Nanobody binding to an Actinomycetes transposase

The site on this Actinomycetes transposase posed a mixed chemical problem. A short strand and its flanking loops presented backbone polar groups among nonpolar side chains, while the neighbouring helical surface combined aromatic, aliphatic and charged residues. A binder had to cover the nonpolar surface without leaving buried polar groups unpaired.

Target sequence: MSKQVIHPLTGHVYRLTEDGLVEVTDPRTGVQGVFDFQARWQSGELRHADLQMAGWVGRLAQRRATRQPEE

Starting nanobody (VHH): QVQLVESGGGLVQAGGSLRLSCAASGSTISDYNVGWYRQAPGKQRELVAAILEAGLTFYADSVKGRFTISRGNAKNTVYLQMNSLSVEDTAVYYCAAIDADYPPSGSWEDNINYWGQGTQVTVSS

The two are predicted to dock like this:
């Protein structure tokens, strides 16, 4: 299961998608948006993401790709 | 087991500055996301500043531009530099650490693994 990261100020949940994008969820409402690692909006009702968090998700994905064990 | 010890609090005049320190023992602080929280009497504890893995920093609107969170990894310490203090900054300040390898659930505060004992900051007018 990939790590989810909670934005410390907004409470929005950031998650890496299988397609290498960033899914951001507002847990109060359930609305979601999908962004690239530069926080550029791709789809969904949520239209804004924090640039630092989106970039961090991208760096985390890079580390996991080099560390993931296989069955 | 990680232990966090805050220091640097005290009495300061409005407009003054203080630097808080959060010294860690029992583990390496750079492996943790670290936040500074504060609690005034009768109020809920609130996040003031956070420093995440890879050095990302976040600040509450009430302190943005006045407070700076930073790491001193050689001393296994996280700092909070507080400038332009006002009476509204009076509170007990707590250092808190979240293990970066665990998935979060709920709020940031709900995921905190370790809390310091707190250090009092009192700003006089």
């Amino acid at each position: 299961m990939s790590k989810q990261v909670i934005h410390p100020l907004t409470g929005h949940v950031y998650r890496l998608t299988e397609d290498g994008l960033v899914e951001v969820t507002d847990p109060r409402t359930g609305v979601q948006g999908v962004f690239d690692f530069q926080a550029r909006w791709q789809s969904g009702e949520l239209r804004h993401a924090d640039l630092q968090m989106a970039g961090w998700v991208g760096r985390l994905a890079q580390r996991r790709a080099t560390r993931q064990p296989e069955e | 087991q990680v232990q966090l010890v805050e220091s640097g609090g005290g009495l300061v005049q409005a407009g003054g500055s203080l630097r808080l320190s959060c010294a860690a023992s029992g583990s390496t602080i750079s492996d943790y996301n670290v936040g500074w929280y504060r609690q005034a009497p009768g109020k809920q504890r609130e996040l003031v500043a956070a420093i995440l893995e890879a050095g990302l920093t976040f600040y509450a609107d009430s302190v943005k531009g006045r407070f700076t969170i930073s790491r001193g990894n050689a001393k296994n310490t996280v700092y909070l530099q507080m400038n332009s203090l006002s009476v509204e900054d009076t509170a007990v300040y707590y250092c808190a650490a979240i293990d970066a390898d665990y998935p979060p659930s709920g709020s940031w505060e709900d995921n905190i693994n370790y809390w310091g004992q707190g250090t009092q900051v009192t700003v006089s007018s």

All structures and binding effects described here were computed, and none was measured. Residues are numbered sequentially along each chain, without an antibody numbering scheme.

In the starting model, the binder's framework residue Leu47 and CDR2 residues Ala50 and Phe58 gathered around target Pro8. Binder Leu56 lay against target Gln52 and Trp56, and binder Glu53 formed a salt bridge with target Arg63. CDR3 ran along the target from Lys3 to Pro8. Each variant was made from, and compared with, the best design so far, called the baseline.

Variant 1. Y59E with P104T was predicted to be harmless but no improvement, and was not kept. Binder position 59 only grazed target Leu9 as either tyrosine or glutamate. In CDR3, Pro104 had rested on target Gln4, Val5 and Ile6, whereas threonine just brushed Gln4 and Ile6, suggesting that the proline's packing contributed little.

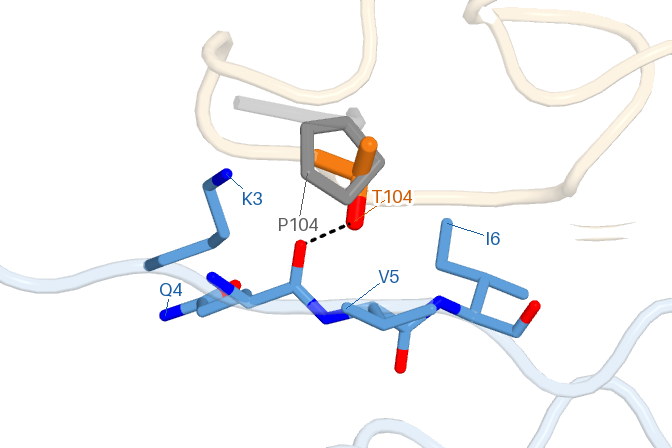
P104T beside target Lys3, Gln4, Val5 and Ile6, with the old side chain gray, the new one orange and target residues blue. Dashes in these pictures mark polar contacts in a single prediction; the text counts only contacts that most of the models share.

Variant 2. F58R scored below the baseline. The binder's Phe58 ring had fitted against target His7, Pro8, Leu9 and Met53, and with arginine the complex could not be modelled reliably. A flexible, charged side chain was probably a poor match for this largely nonpolar patch.

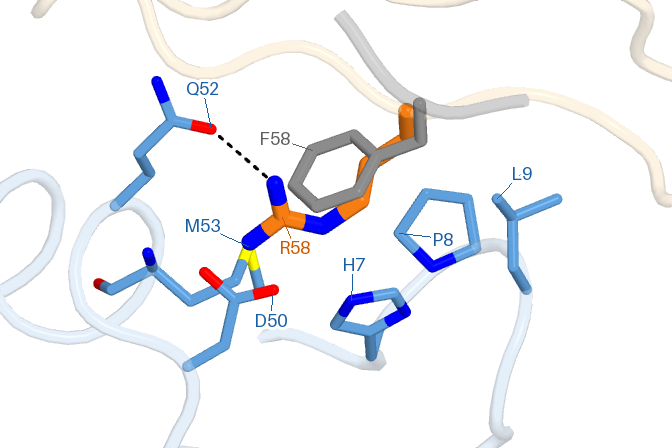
F58R among target His7, Pro8, Leu9 and Met53.

Variant 3. Together, F58Y and S107G were predicted to impair binding. No dependable binding geometry emerged. Tyrosine added a hydroxyl to the ring facing the target's Pro8 patch, while glycine may have loosened CDR3 where Ser107 had skimmed target Ile6. Either replacement could have been responsible.

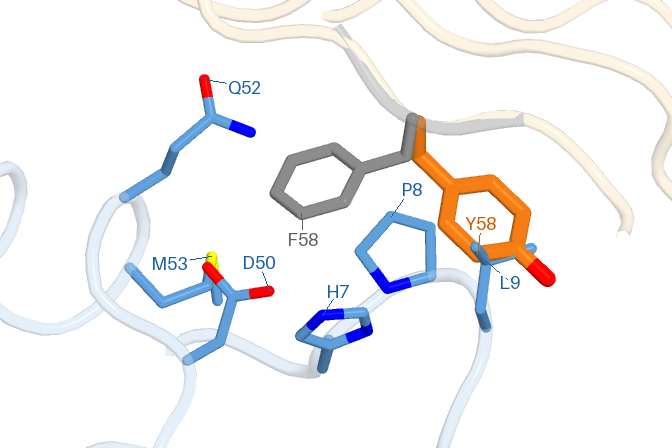
F58Y, with the variant superimposed on the earlier pose, near target His7, Pro8, Leu9 and Met53.

Variant 4. P104V scored about level with the baseline and was not carried forward. Valine kept none of the proline's packing on target Gln4, Val5 and Ile6. Backbone hydrogen bonds from binder Thr57 to target Gln52 and from binder Ala100 to target Lys3 also disappeared, as did the salt bridge between binder Asp101 and that lysine. These contacts therefore appeared dispensable.

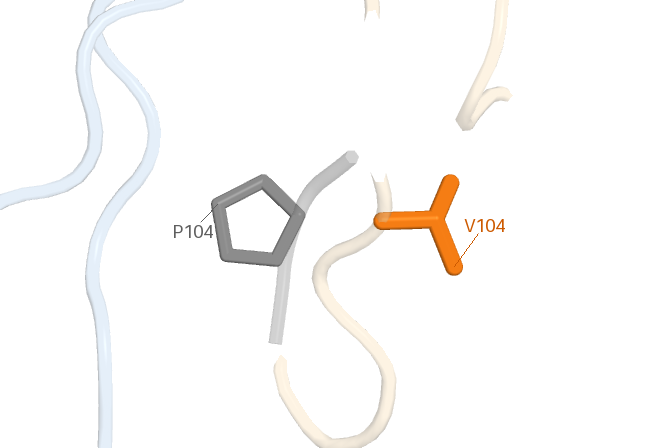
P104V, with the old binder superimposed on the new pose and no target residue near enough to draw.

Variant 5. Y102K with P103D was predicted to be helpful, and both entered the baseline. Neither original CDR3 residue had held a stable contact with the target. Lys102 made none either, and Asp103 only brushed target Ser2, so direct contacts did not explain the gain.

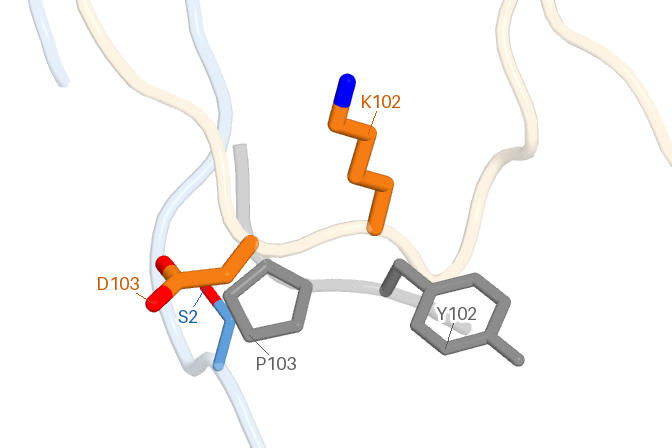
P103D and Y102K, shown with target Ser2.

Variant 6. E53Y was predicted to be harmful. In this baseline, binder Glu53 no longer paired with target Arg63 and only grazed target Trp56. An aromatic ring could in principle pack against tryptophan, but the model gave no trustworthy placement of the binder, leaving the loss unexplained.

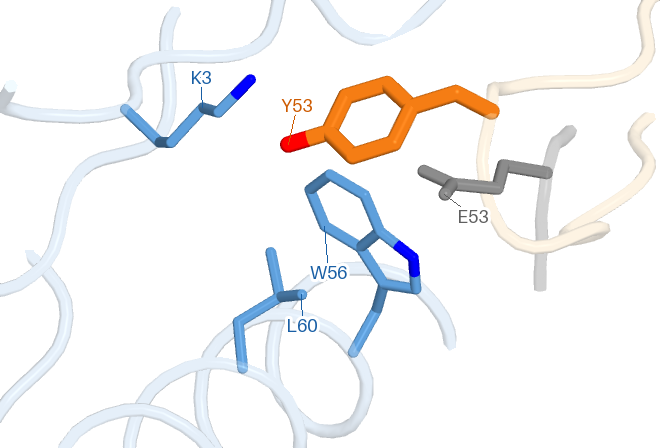
E53Y with target Lys3, Trp56 and Leu60.

Variant 7. L56R scored far below the baseline. Leu56 in CDR2 had packed against target Gln52 and Trp56, and the arginine variant could not be docked with confidence. The likely cost was exchanging a compact hydrophobic contact for a charge that is difficult to bury.

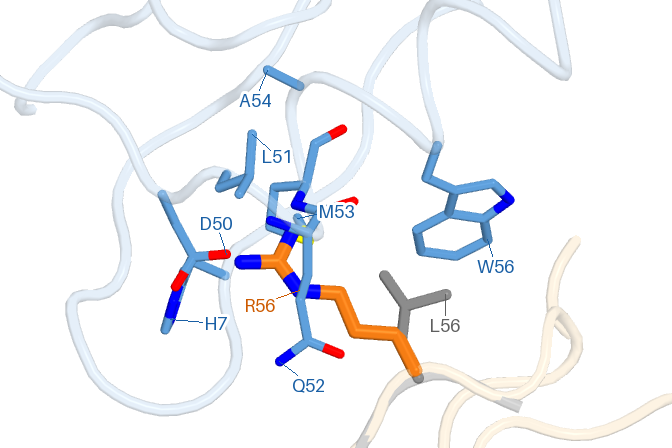
L56R, with the variant overlaid on the earlier pose, near target Asp50, Gln52, Met53 and Trp56.

Variant 8. N33H with E53Y was predicted to improve binding, and both were kept. Binder Tyr53 packed against target Trp56 and Leu60, covering helical surface that glutamate had hardly reached. In CDR1, position 33 traded a faint contact with target Trp56 for one with Val5. Because E53Y alone had scored below the same baseline, the tyrosine apparently depended on its partner at position 33. N33H was not tested alone.

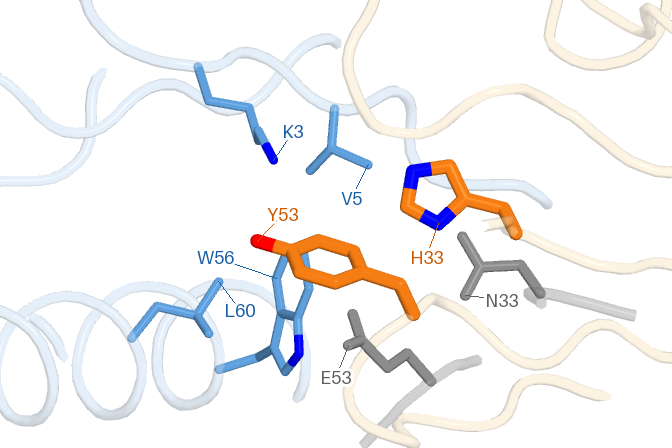
E53Y and N33H with target Lys3, Val5, Trp56 and Leu60.

Variant 9. The pair D101E and G106Y was predicted to be very harmful. Binder position 101 stayed in marginal contact with target Lys3. Gly106 in CDR3 had skimmed target Ile6, whereas tyrosine reached target Pro27 and Arg28. The added packing brought no net benefit, perhaps because the loop relied on glycine's small size or backbone freedom.

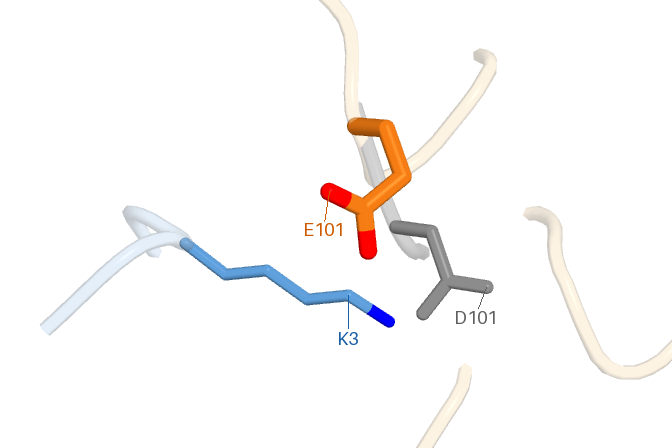
D101E beside target Lys3.

Variant 10. A50V with L56Y scored far below the baseline. Binder Ala50 had sat against target Pro8, and binder Leu56 against target Gln52, Met53 and Trp56. With both enlarged, the binder's placement became uncertain. Crowding was a plausible cause, though it could not be assigned to either position.

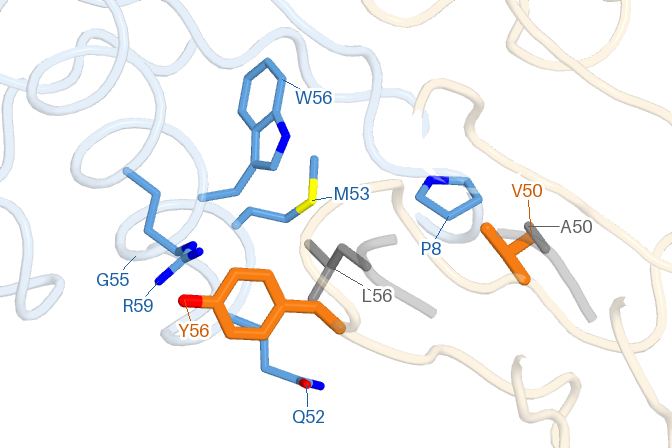
L56Y and A50V with target Pro8, Gln52, Met53 and Trp56.

Variant 11. Combining F58W and D101W was predicted to impair binding severely. No reliable complex was obtained. Tryptophan may have been too large for the space that binder Phe58 occupied by target Pro8 and Met53. The second replacement, which put a bulky ring where an acid had lightly touched target Lys3, could also have contributed.

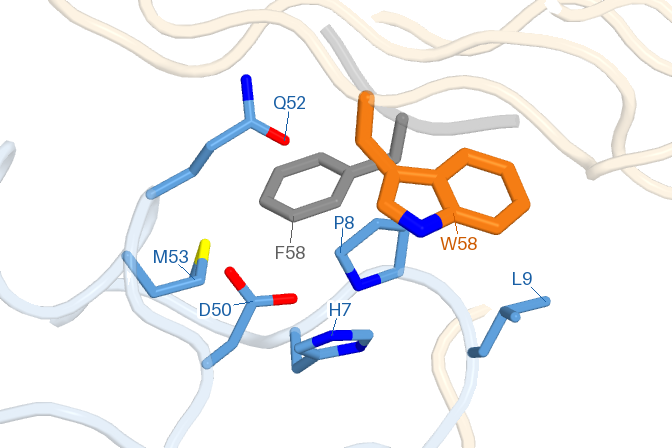
F58W among target His7, Pro8, Leu9 and Met53.

Variant 12. D103I with W108I was predicted to be strongly harmful. Binder Asp103 had no lasting contact in this baseline, but binder Trp108 had hydrogen-bonded to the backbone of target Ile6 and packed against Ile6 and Pro8. Isoleucine lacks both the indole NH and the broad ring, which may explain why the binder found no convincing position. The replacements were not tested separately.

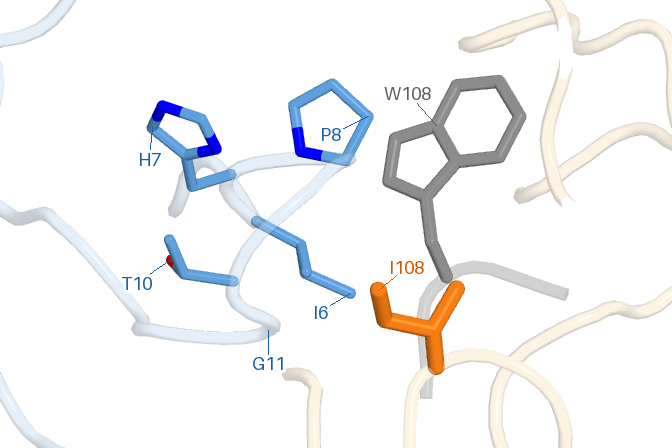
W108I near target Ile6, His7 and Pro8.

Variant 13. P104M scored far above the baseline and was carried forward. Proline had rested on target Gln4 and Ile6. Methionine packed against Val5 and Ile6 and formed hydrogen bonds with Gln4, including backbone-to-backbone pairing. Binder Asp103 now lay against target Lys3 and bonded to the Gln4 backbone, while binder His33 gained packing with target Trp56. Removing proline frees a backbone NH, but threonine and valine had offered that without benefit in the starting design. Methionine's longer, unbranched side chain, or the replacements kept since, probably made the difference.

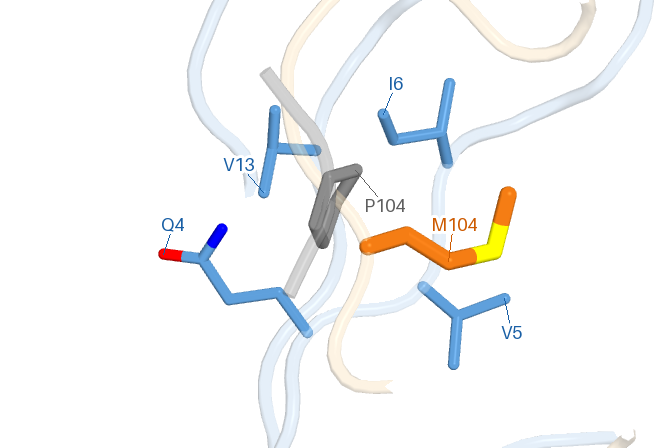
P104M with target Gln4, Val5, Ile6 and Val13.

Variant 14. L52F with G106V was predicted to impair binding greatly. Like the leucine before it, binder Phe52 contacted target Met53 and Trp56, and it also reached Pro8. However, binder Tyr53 gave up its backbone hydrogen bond with target Trp56 and its Leu60 contact for packing against Trp56, and binder Leu56 lost target Met53. The larger ring may have displaced its CDR2 neighbours. Valine at binder position 106 still only grazed target Ile6, but could have strained CDR3.

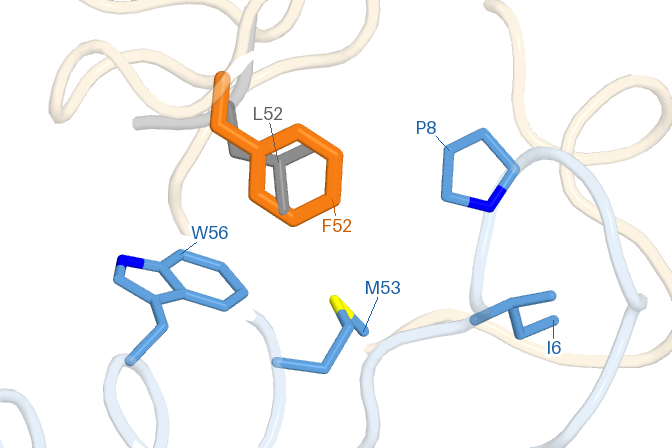
L52F with target Ile6, Pro8, Met53 and Trp56.

Variant 15. The combination of T57H and S107N scored below the baseline. Before and after, binder position 57 made only glancing contact with target Gln52, as did position 107 with target Ile6. The contacts offered no explanation for the decline.

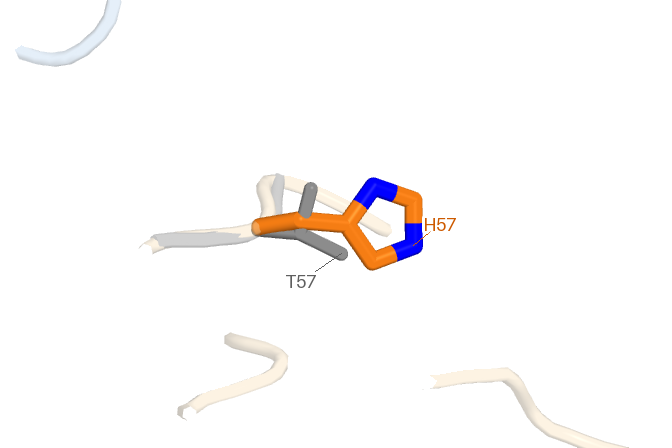
T57H, with no target residue close enough to be shown.

Variant 16. F58A was predicted to be highly harmful. Alanine removed the binder ring that had covered target His7, Pro8, Leu9 and Met53, and no well-defined complex remained. Since it added neither charge nor bulk, lost packing was the simplest interpretation.

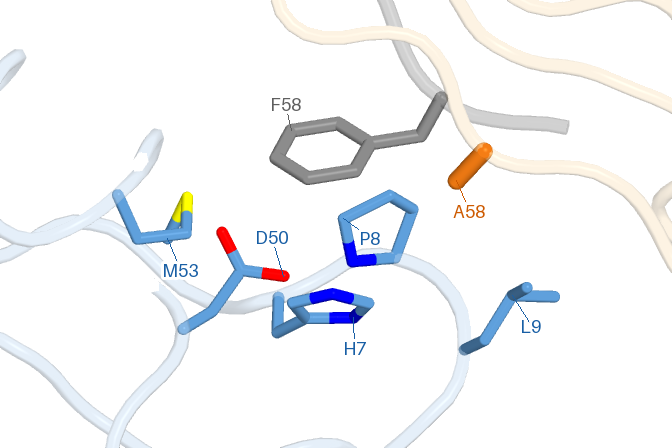
F58A among target His7, Pro8, Leu9, Asp50 and Met53.

Variant 17. H33F with S105E scored far below the baseline. Binder Phe33 did not retain histidine's contact with target Trp56, while position 105 stayed at the fringe of target Ile6. Binder Leu52 lost target Met53, and binder Tyr53 rearranged as in variant 14. Histidine may have helped organize this part of the interface, although an effect of the new charge could not be excluded.

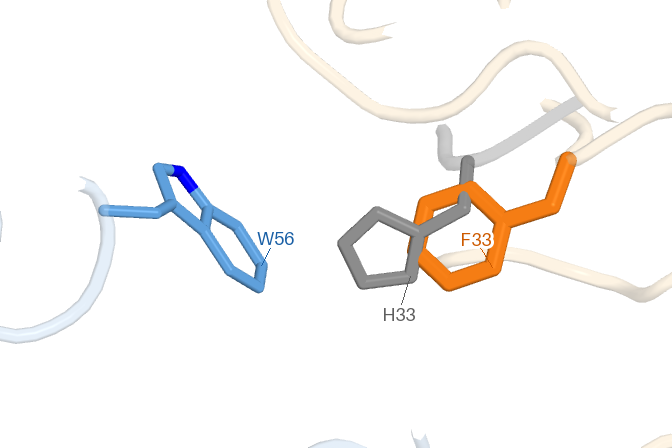
H33F beside target Trp56.

Variant 18. Y53K was predicted to impair binding sharply. Binder Tyr53 had made a backbone hydrogen bond with target Trp56 and leaned on Leu60, whereas lysine held no persistent contact. The binder shifted, separating its Leu56 from target Met53 and its Asp103 from target Lys3 and Gln4. The ring thus seemed to steady the binder's overall position.

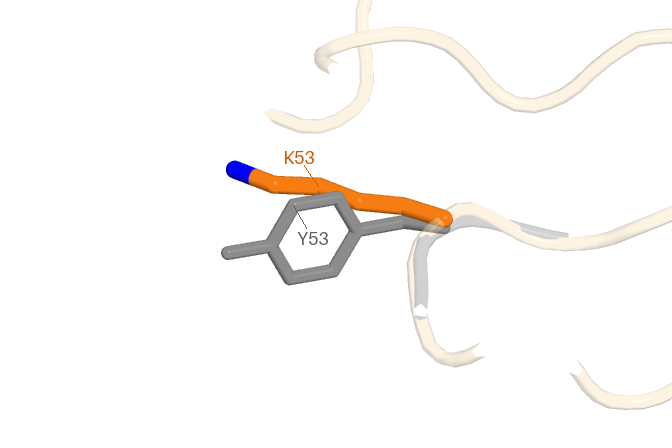
Y53K, with the old binder overlaid on the new pose and no target residue within drawing range.

Variant 19. H33N with L52F scored far below the baseline. Binder Asn33 only brushed target Trp56, where histidine had packed, and binder Phe52 again added target Pro8 to its contacts. Binder Leu47, Tyr53 and Thr57 gained interactions with target Leu9, Trp56 and Gln52, respectively. Yet the Tyr53 hydrogen bond and the contact of binder Leu56 with target Met53 were lost, as in variant 14. That recurrence suggested crowding by Phe52, though L52F was never isolated.

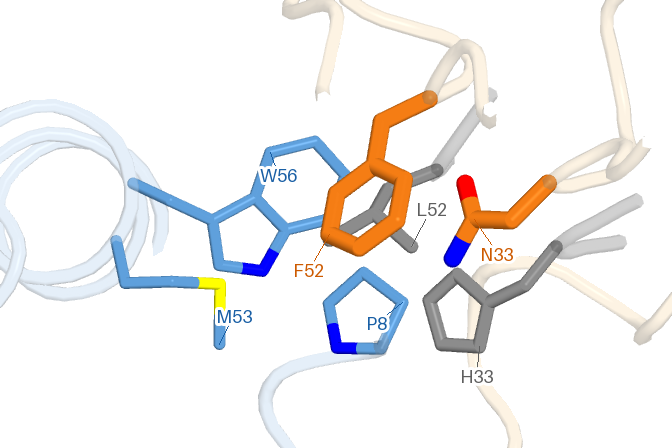
L52F and H33N with target Pro8, Met53 and Trp56.

The best design overall was variant 13, which carried N33H, E53Y, Y102K, P103D and P104M. It scored far above the starting nanobody, and its interface was predicted with confidence.

Final sequence: QVQLVESGGGLVQAGGSLRLSCAASGSTISDYHVGWYRQAPGKQRELVAAILYAGLTFYADSVKGRFTISRGNAKNTVYLQMNSLSVEDTAVYYCAAIDADKDMSGSWEDNINYWGQGTQVTVSS

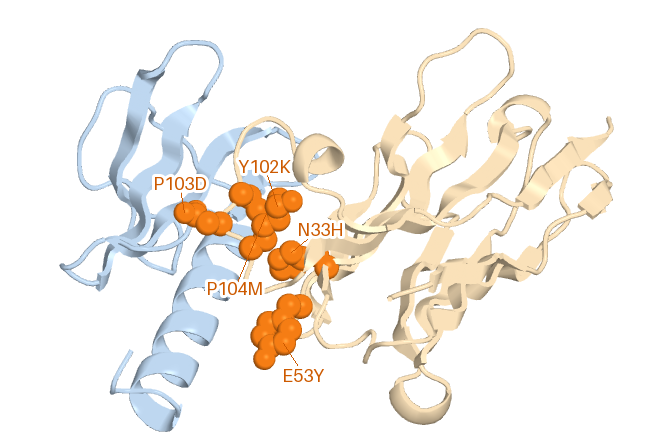
The final complex, with the target pale blue, the binder pale orange and side chains that differ from the start as orange spheres.

Around target Pro8, the predictions favored close nonpolar packing from binder Leu47, Ala50 and especially Phe58. Along the target strand, they favored combining packing with hydrogen bonds to the backbone, supplied by a long, flexible Met104, a short, polar Asp103 and the indole of Trp108. Against the target helix, they preferred leucines at binder positions 52 and 56, with aromatic Tyr53 accompanied by His33.

The predictions argued most directly against removing the binder's Phe58 ring or placing a positive charge at its positions 53, 56 or 58. Paired replacements also cautioned, less conclusively, against enlarging binder positions 50, 52, 56 or 58 and against replacing His33, Gly106 or Trp108.